The binder covered an acidic surface of a bacterial DUF4240 domain-containing protein, where glutamates and aspartates surround a partly hydrophobic helix and a glycine-rich loop. It was an 83-residue minibinder that met this surface mainly with its fourth helix and the loop after its second. All structures and effects on binding were computed, not measured.

Target sequence: MDLKDFWAIIQDVHDRSDGDMEAKCDRLQTQLAGLSAEEAIAFSQHFDALMDRAYDWSLWGAAYLLQGGCSDDAFSDFRASLISRGQAAYETAIANPDAIDITDFDEEAWFFEGFQYAVADGVEAAAGFSPPRLQPHPNQPSGEEWQEEELEQLLPRLTALMEAADSD

Starting binder sequence: MSLFEVIMLDPEDRAEAFVEYAREAFRPSRQPPAIFREFYEQNRDELDRIAEDYENGESEKEVRRRLRKFRKKQRKYILEARR

Folding the sequences together gives this model.
Amino acid sequence: MDLKDFWAIIQDVHDRSDGDMEAKCDRLQTQLAGLSAEEAIAFSQHFDALMDRAYDWSLWGAAYLLQGGCSDDAFSDFRASLISRGQAAYETAIANPDAIDITDFDEEAWFFEGFQYAVADGVEAAAGFSPPRLQPHPNQPSGEEWQEEELEQLLPRLTALMEAADSD
Amino acid sequence: MSLFEVIMLDPEDRAEAFVEYAREAFRPSRQPPAIFREFYEQNRDELDRIAEDYENGESEKEVRRRLRKFRKKQRKYILEARR
């Protein structure tokens, strides 16, 4: 299974779930259960690599603005939920976190804890064990660490959209 | 620990849990725990009301919306404290 096959599974699950994250997780686990052990291990490795790639200060800044503070655990939920939205959404966010599409923003869907567990459970069911990581977890995010006062200038579009939403 | 988990605790346990949640959620702000405690004490009635409303049948979706607004207020407080 290459990265193209990984994204094909993600996109099919996303398209069939109509924004319902619980349905997305159930459909993902069903699809993963049909994989061979070798395919499930490769899926797990792609997911880990994409999670690590998303461990970036600018992306964390977007999550922080969207949630109003964002712990490392909440950022893991955000990164997994981003992956679950498909390759186009993922690549947009990686290239420019301020360009993230938050039309009809649903915080629960964007910070959904269940998706990374659905990946882990589906992979374990198909592989018979929890595959080890190919690379160690990053010690710190990539990119440039921001200061709290800088976020609104670094992410002006998201800031304006969130301020408008808060006004009701 | 999330803010939703904090309000699920008994009221007497919330203060310490809130400070721990805020340390994690606002780590990049580099604010001292005393700032998070101050904000909690000034706003605890709102959190207690949200917890009571959830226990009395308010939907999880509405509770999470109210908590999001609460966190936005918290961030504004933190920004003002840095100045």

Each mutant was compared with the parent sequence, the best design up to that point. Mutations always refer to the binder.

In the first mutant, Glu60Arg/Arg64Glu/Lys72Glu, three charges on the fourth helix were reversed. Glu60 and Arg64 had lain against the target's Glu108, and Lys72 had formed a salt bridge with its Asp166. The mutations were predicted to leave the binder about as potent as the parent sequence, which was retained. Positions 60 and 64 made no steady contact, and Glu72 faced the like charge of Asp166. Relieving one repulsion may have offset creating another.

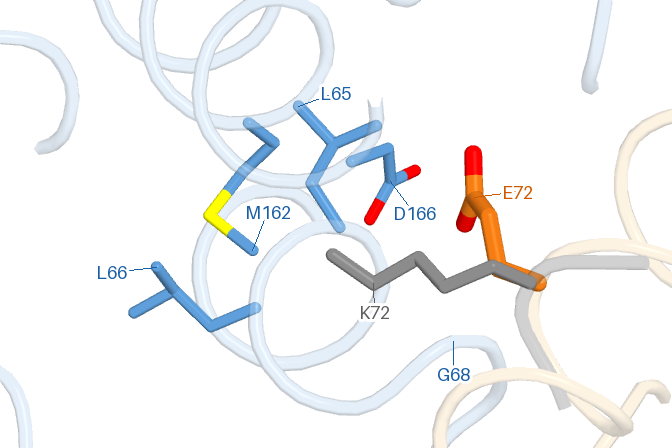
Lys72Glu near target Leu65, Met162 and Asp166, with the old side chain gray, the new one orange and target residues blue. The close-ups each come from a single predicted structure, whose polar contacts are dashed; the text goes by what most predictions agree on, which may be fewer bonds.

Phe26Trp/Ser29Asn/Leu79Lys altered a phenylalanine resting on the target's Tyr64, Gly68 and Gly69, a serine grazing Tyr64 and Glu148, and a leucine lying against Glu148 and Glu149. This mutant was predicted to bind far less strongly than the parent sequence. It could not be placed reliably on the target. Tryptophan may have been too bulky for the surface by the glycines, though any of the three mutations could have been responsible.

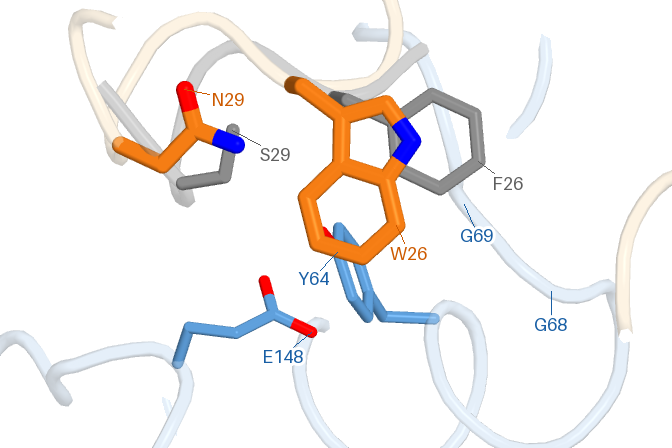
Phe26Trp and Ser29Asn, laid onto the parent's pose, near target Tyr64, Gly68, Gly69 and Glu148.

Arg30Ile/Leu79Ser/Arg82Glu replaced Leu79 again, along with two arginines that paired with the target's Glu145 and Glu149, respectively. The modelled complex appeared much less stable than the parent's, and its arrangement was uncertain. Removing two positive charges and adding a negative one probably suited this cluster of glutamates poorly.

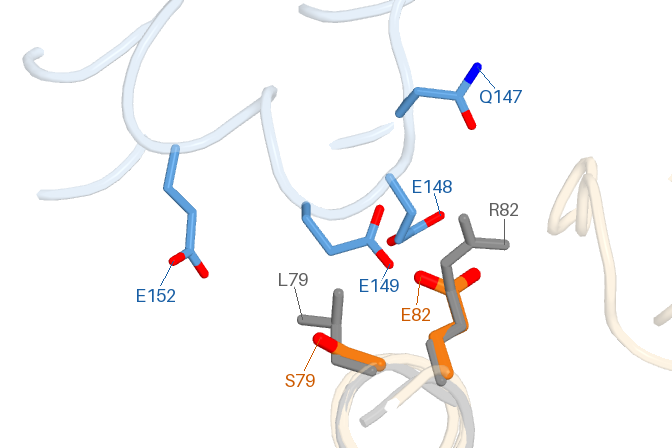
Arg82Glu and Leu79Ser, laid onto the parent's pose, near target Glu148, Glu149 and Glu152.

Pro28Arg/Glu60His/Arg71Tyr changed Glu60 and two well-connected residues. Pro28 had touched the target's Tyr64 and Trp146, while Arg71 had hydrogen-bonded to the Gln67 backbone, leaned on Gly68 and paired with Glu107. The predictions suggested a far less potent binder, with no dependable binding position. Tyrosine cannot supply arginine's salt bridge, which was one possible cause.

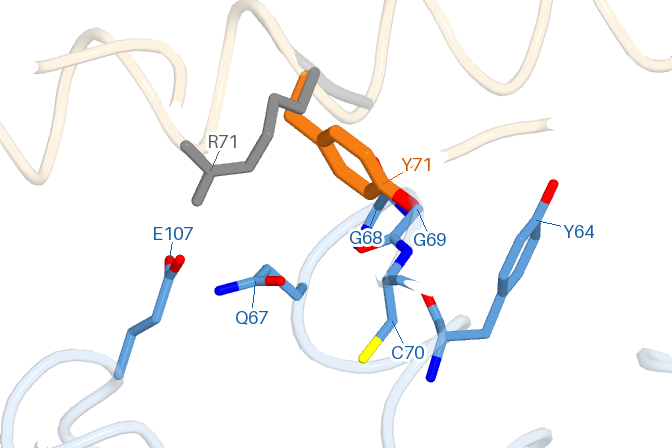
Arg71Tyr, laid onto the parent's pose, near target Gln67, Gly68 and Glu107.

Phe26Met/Arg75Lys exchanged the ring at position 26 and an arginine that lay on the target's Tyr64 and paired with Glu148 and Glu152. Predicted binding was much weaker than for the parent sequence, and no convincing complex emerged. The charges were preserved, so the loss of broad, flat groups near Tyr64 may have mattered.

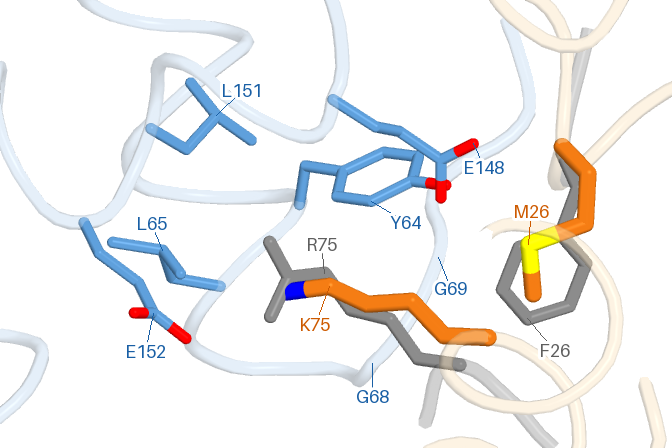
Arg75Lys and Phe26Met near target Tyr64, Gly68, Gly69, Glu148 and Glu152.

Arg68Lys/Arg71Asn/Arg75His replaced three arginines along the fourth helix, including Arg68, which had formed salt bridges with the target's Glu107 and Asp166. With these mutations the computed complex appeared far less stable, and the binder's placement was unresolved. Asparagine and histidine, shorter and largely uncharged, probably could not maintain the links to the target's acids.

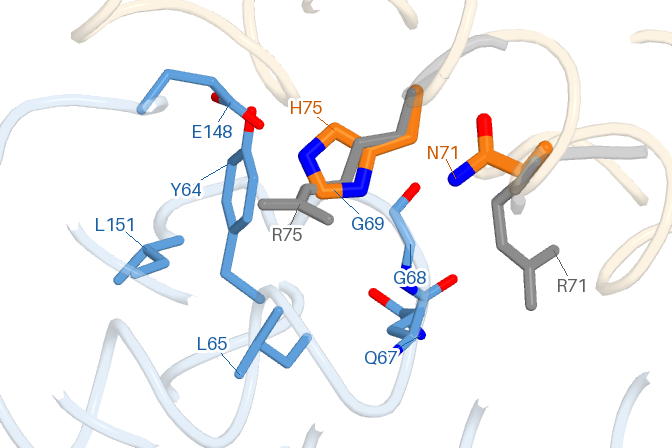
Arg75His and Arg71Asn, laid onto the parent's pose, near target Tyr64, Gln67, Gly68 and Glu148.

Ala25Leu/Lys72Arg/Arg82Lys involved an alanine whose backbone hydrogen-bonded to that of the target's Cys70, plus the binder's partners for Asp166 and Glu149. The mutations were expected to make the binder less potent than the parent sequence. Leu25 added contact with Gly69, Arg72 reached the Leu66 backbone, and both salt bridges survived. Lys82 no longer lay against Glu148, and the binder's Arg75 lost Glu152, but this mix of gains and losses did not clearly explain the result.

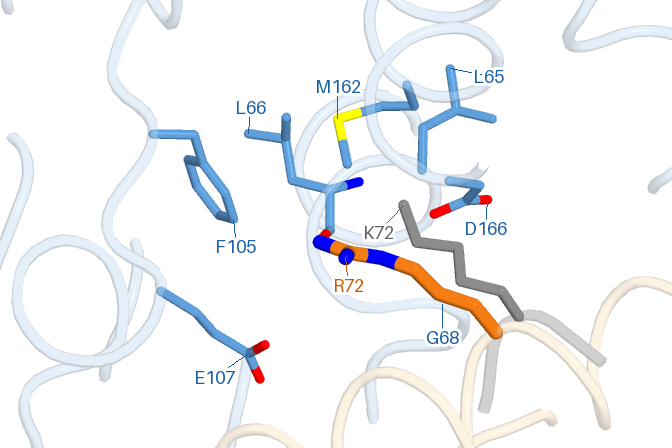
Lys72Arg near target Leu66, Met162 and Asp166.

Arg75Trp/Arg82Lys changed the arginine spanning the target's Tyr64, Glu148 and Glu152, and the one beside Glu148 and Glu149. This mutant was predicted to bind more strongly and became the parent sequence. Trp75 packed against Tyr64, Leu65, Glu148 and Leu151, while Lys82 paired with both Glu148 and Glu149. Covering the hydrophobic patch with a large ring plausibly outweighed the lost salt bridges, although neither mutation was tested alone.

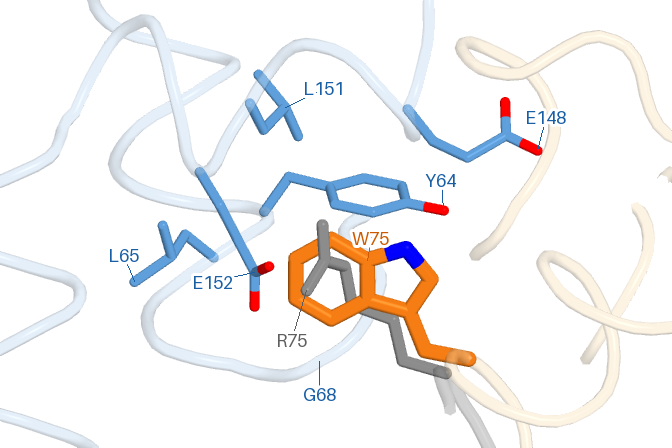
Arg75Trp near target Tyr64, Leu65, Glu148 and Leu151.

Ala25Glu/Lys82Arg altered the alanine beside the target's Cys70 and reverted the lysine shared by Glu148 and Glu149. The modelled complex appeared less stable than that of the new parent sequence. Glu25 made hydrogen bonds to Gln67, Cys70 and Ser71, but Arg82 retained only Glu149. The extra bonds may not have repaid the loss of Glu148 or the cost of bringing another acid to an acidic surface.

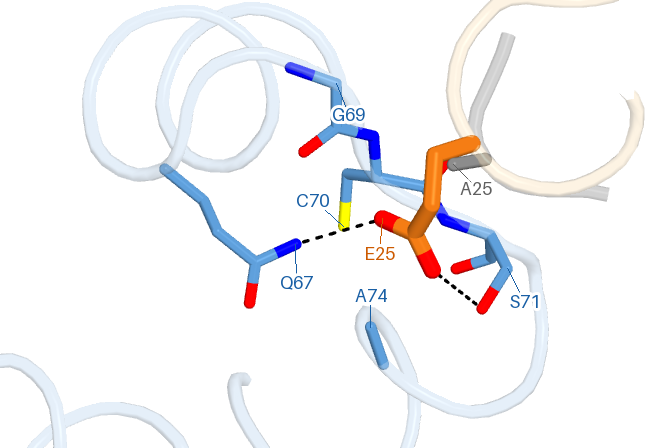
Ala25Glu near target Gln67, Cys70 and Ser71.

Pro28Trp/Arg30Lys/Trp75Leu replaced a proline then touching the target's Trp57, Trp60 and Trp146, the arginine paired with Glu145, and the recently added tryptophan. Predicted potency fell below that of the parent sequence. Trp28 missed Trp146, Lys30 only brushed Glu145, and Leu75 reached neither Leu65 nor Leu151. Leucine was probably too small to span the patch, but all three positions lost contacts.

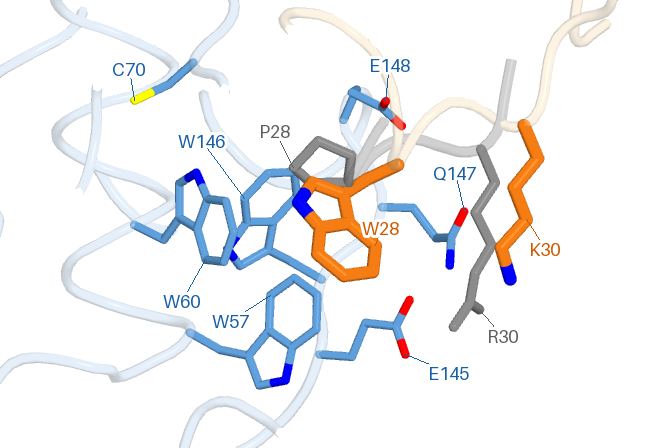
Pro28Trp and Arg30Lys near target Trp57, Trp60, Glu145 and Trp146.

Glu60Arg/Arg65Lys changed the glutamate facing the target's Glu108 and an arginine with no steady contact. The mutant was predicted to bind more strongly than the parent sequence and took its place. Arg60 formed a salt bridge with Glu108, whereas Lys65 only skimmed Asp168. Turning repulsion into attraction was the likely benefit. Arg60 had not formed this bridge in the first mutant, where two other positions had become acidic.

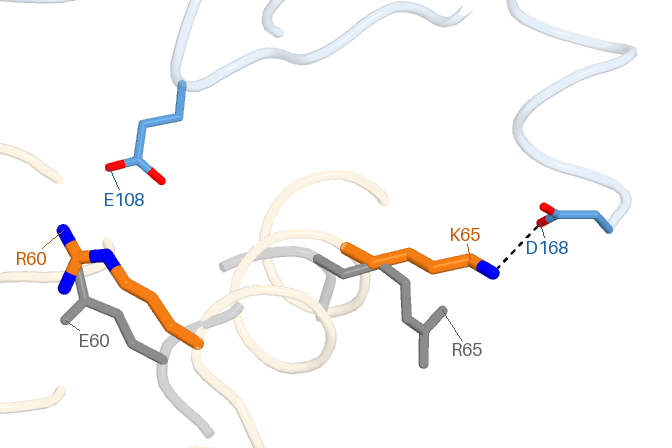
Glu60Arg and Arg65Lys near target Glu108 and Asp168.

Arg64Phe/Lys72Trp/Lys76His removed two residues then paired with the target's Glu108 and Asp166, respectively, and a lysine without a steady partner. The computed complex appeared more stable, and this mutant became the parent sequence. Phe64 lay against Glu108, and His76 hydrogen-bonded to Glu152. Trp72 packed on Leu65 and Met162 and hydrogen-bonded to the Leu65 backbone, while the binder's Arg27 picked up Trp57 and Glu145. Wider hydrophobic coverage may have driven the gain, with Arg60 and Arg68 still available to the two acids.

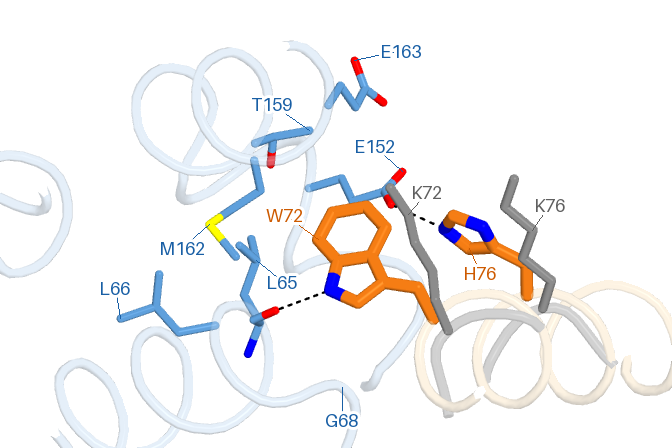
Lys72Trp and Lys76His near target Leu65, Glu152 and Met162.

Glu24Asp/Phe26Leu/Ile78Thr altered a glutamate at the edge of the target's Cys70 and Ser71, the phenylalanine over Tyr64 and the glycines, and an isoleucine with no steady contact. The binder was predicted to be far less potent than the parent sequence. Leu26 kept Tyr64 but lost Gly68 and Gly69, and the neighbouring Arg27 let go of Trp57, Glu145 and Trp146. This suggested that the binder's loop was less well seated.

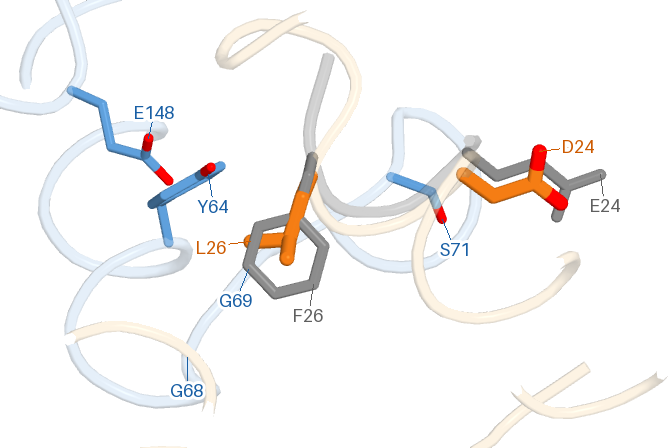
Phe26Leu and Glu24Asp near target Tyr64, Gly68, Gly69 and Ser71.

Glu24Asp/Ile78Thr repeated the two peripheral mutations with Phe26 intact. Predicted binding was weaker than for the parent sequence. Asp24 and Thr78 only grazed the target's Ser71 and Glu148, and the binder's Ala25, Arg27 and Arg60 lost some packing, so the effect may have been indirect. The drop was smaller than before, implicating Phe26Leu in the previous mutant's additional loss.

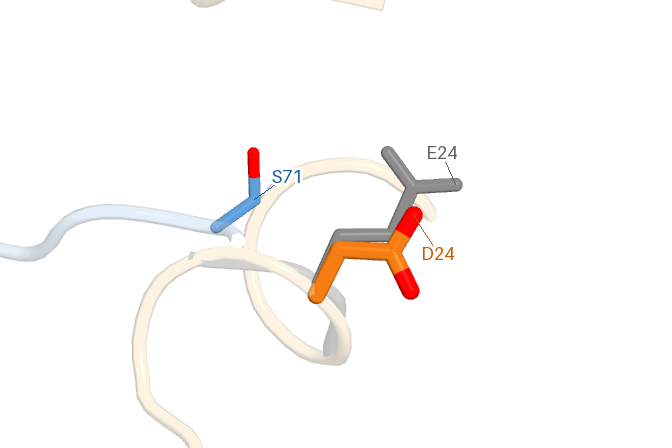
Glu24Asp near target Ser71.

Glu5Ala/Phe26Leu/Glu80Ala combined the replacement of Phe26 with that of two glutamates that had no steady target contact. The modelled complex appeared less stable than the parent's. Neither alanine engaged the target, Leu26 touched only Tyr64, and Arg27 lost the same partners as before. Shedding negative charge apparently did not compensate for uncovering the glycines.

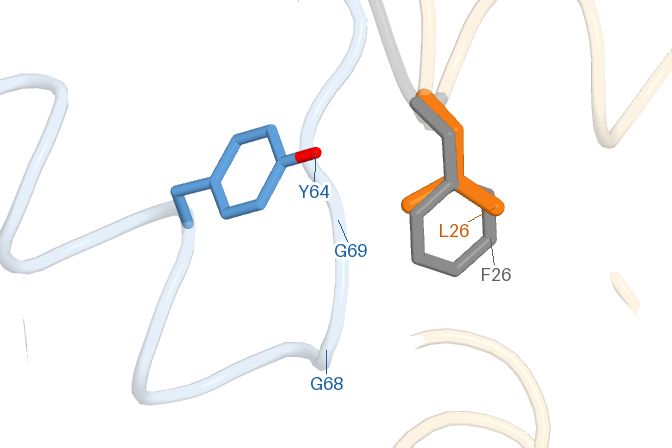
Phe26Leu near target Tyr64, Gly68 and Gly69.

Phe26Leu/Arg49Gln paired the same loop mutation with one at a third-helix arginine that made no steady contact. The mutations were expected to lower potency relative to the parent sequence. Gln49 stayed clear of the target, Leu26 again missed both glycines, and Arg27 lost Trp57. A flat ring probably lies against exposed glycine backbone better than a branched side chain does.

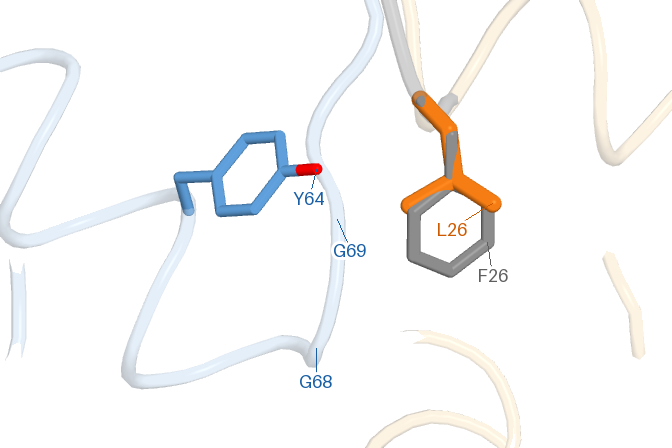
Phe26Leu beside target Tyr64 and the glycines at positions 68 and 69.

Glu24Asp/Phe26Leu/Arg30Gly changed positions 24 and 26 together with the arginine that held the target's Glu145 and Gln147. This mutant was predicted to bind less strongly than the parent sequence. Gly30 made no steady contact, Leu26 kept only Tyr64, and Arg27 disengaged again. Pro28 regained Tyr64 and Trp146, and Lys69 paired with Asp168, but these apparently did not make up for the loop's losses.

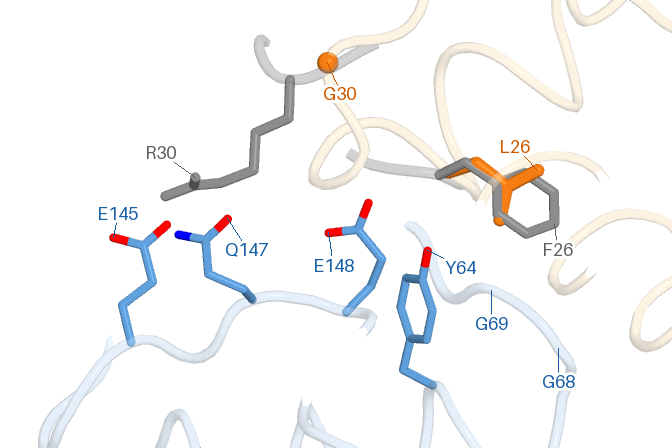
Phe26Leu and Arg30Gly near target Tyr64, Gly68, Gly69, Glu145 and Gln147.

The best design overall carried Arg75Trp/Arg82Lys, Glu60Arg/Arg65Lys and Arg64Phe/Lys72Trp/Lys76His. It was predicted to bind far better than the starting binder, with a confidently modelled interface.

Final binder sequence: MSLFEVIMLDPEDRAEAFVEYAREAFRPSRQPPAIFREFYEQNRDELDRIAEDYENGESRKEVFKRLRKFRWKQWHYILEAKR

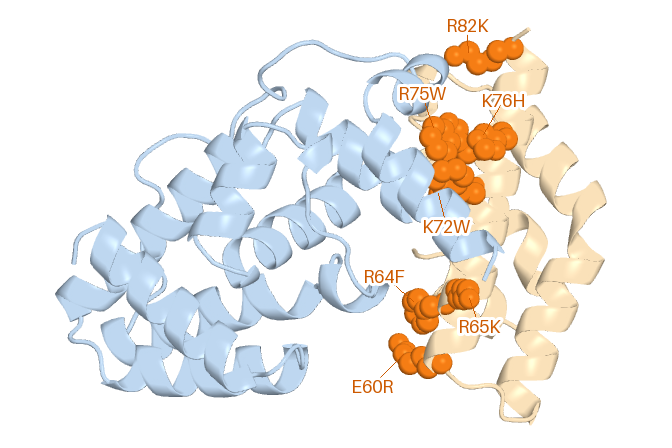
The final complex, with the target pale blue, the binder pale orange and side chains that differ from the start as orange spheres.

The predictions favored an aromatic centre with a positively charged rim, although mutations were always tested in groups. At the centre, they favored binder Phe26 over the target's Tyr64, Gly68 and Gly69, Trp75 across Tyr64, Leu65 and Leu151, and Trp72 on Leu65 and Met162. Around it, binder Arg27 and Arg30 met the target's Glu145, Arg60 met Glu108, Arg68 met Asp166, Arg71 met Glu107, and Lys82 met Glu148 and Glu149. Binder Phe64 and Leu79 added packing against glutamates, His76 hydrogen-bonded to Glu152, and Ala25 supplied a backbone bond to Cys70.

The predictions disfavored every mutant that replaced Phe26, Pro28, Arg30, Arg71 or Leu79, or enlarged Ala25, and those with lysine, histidine or leucine at position 75. They also argued against placing acids opposite the target's acids. Giving up a salt bridge was favored where a large aromatic side chain reached the hydrophobic patch instead and other basic residues still served the rim.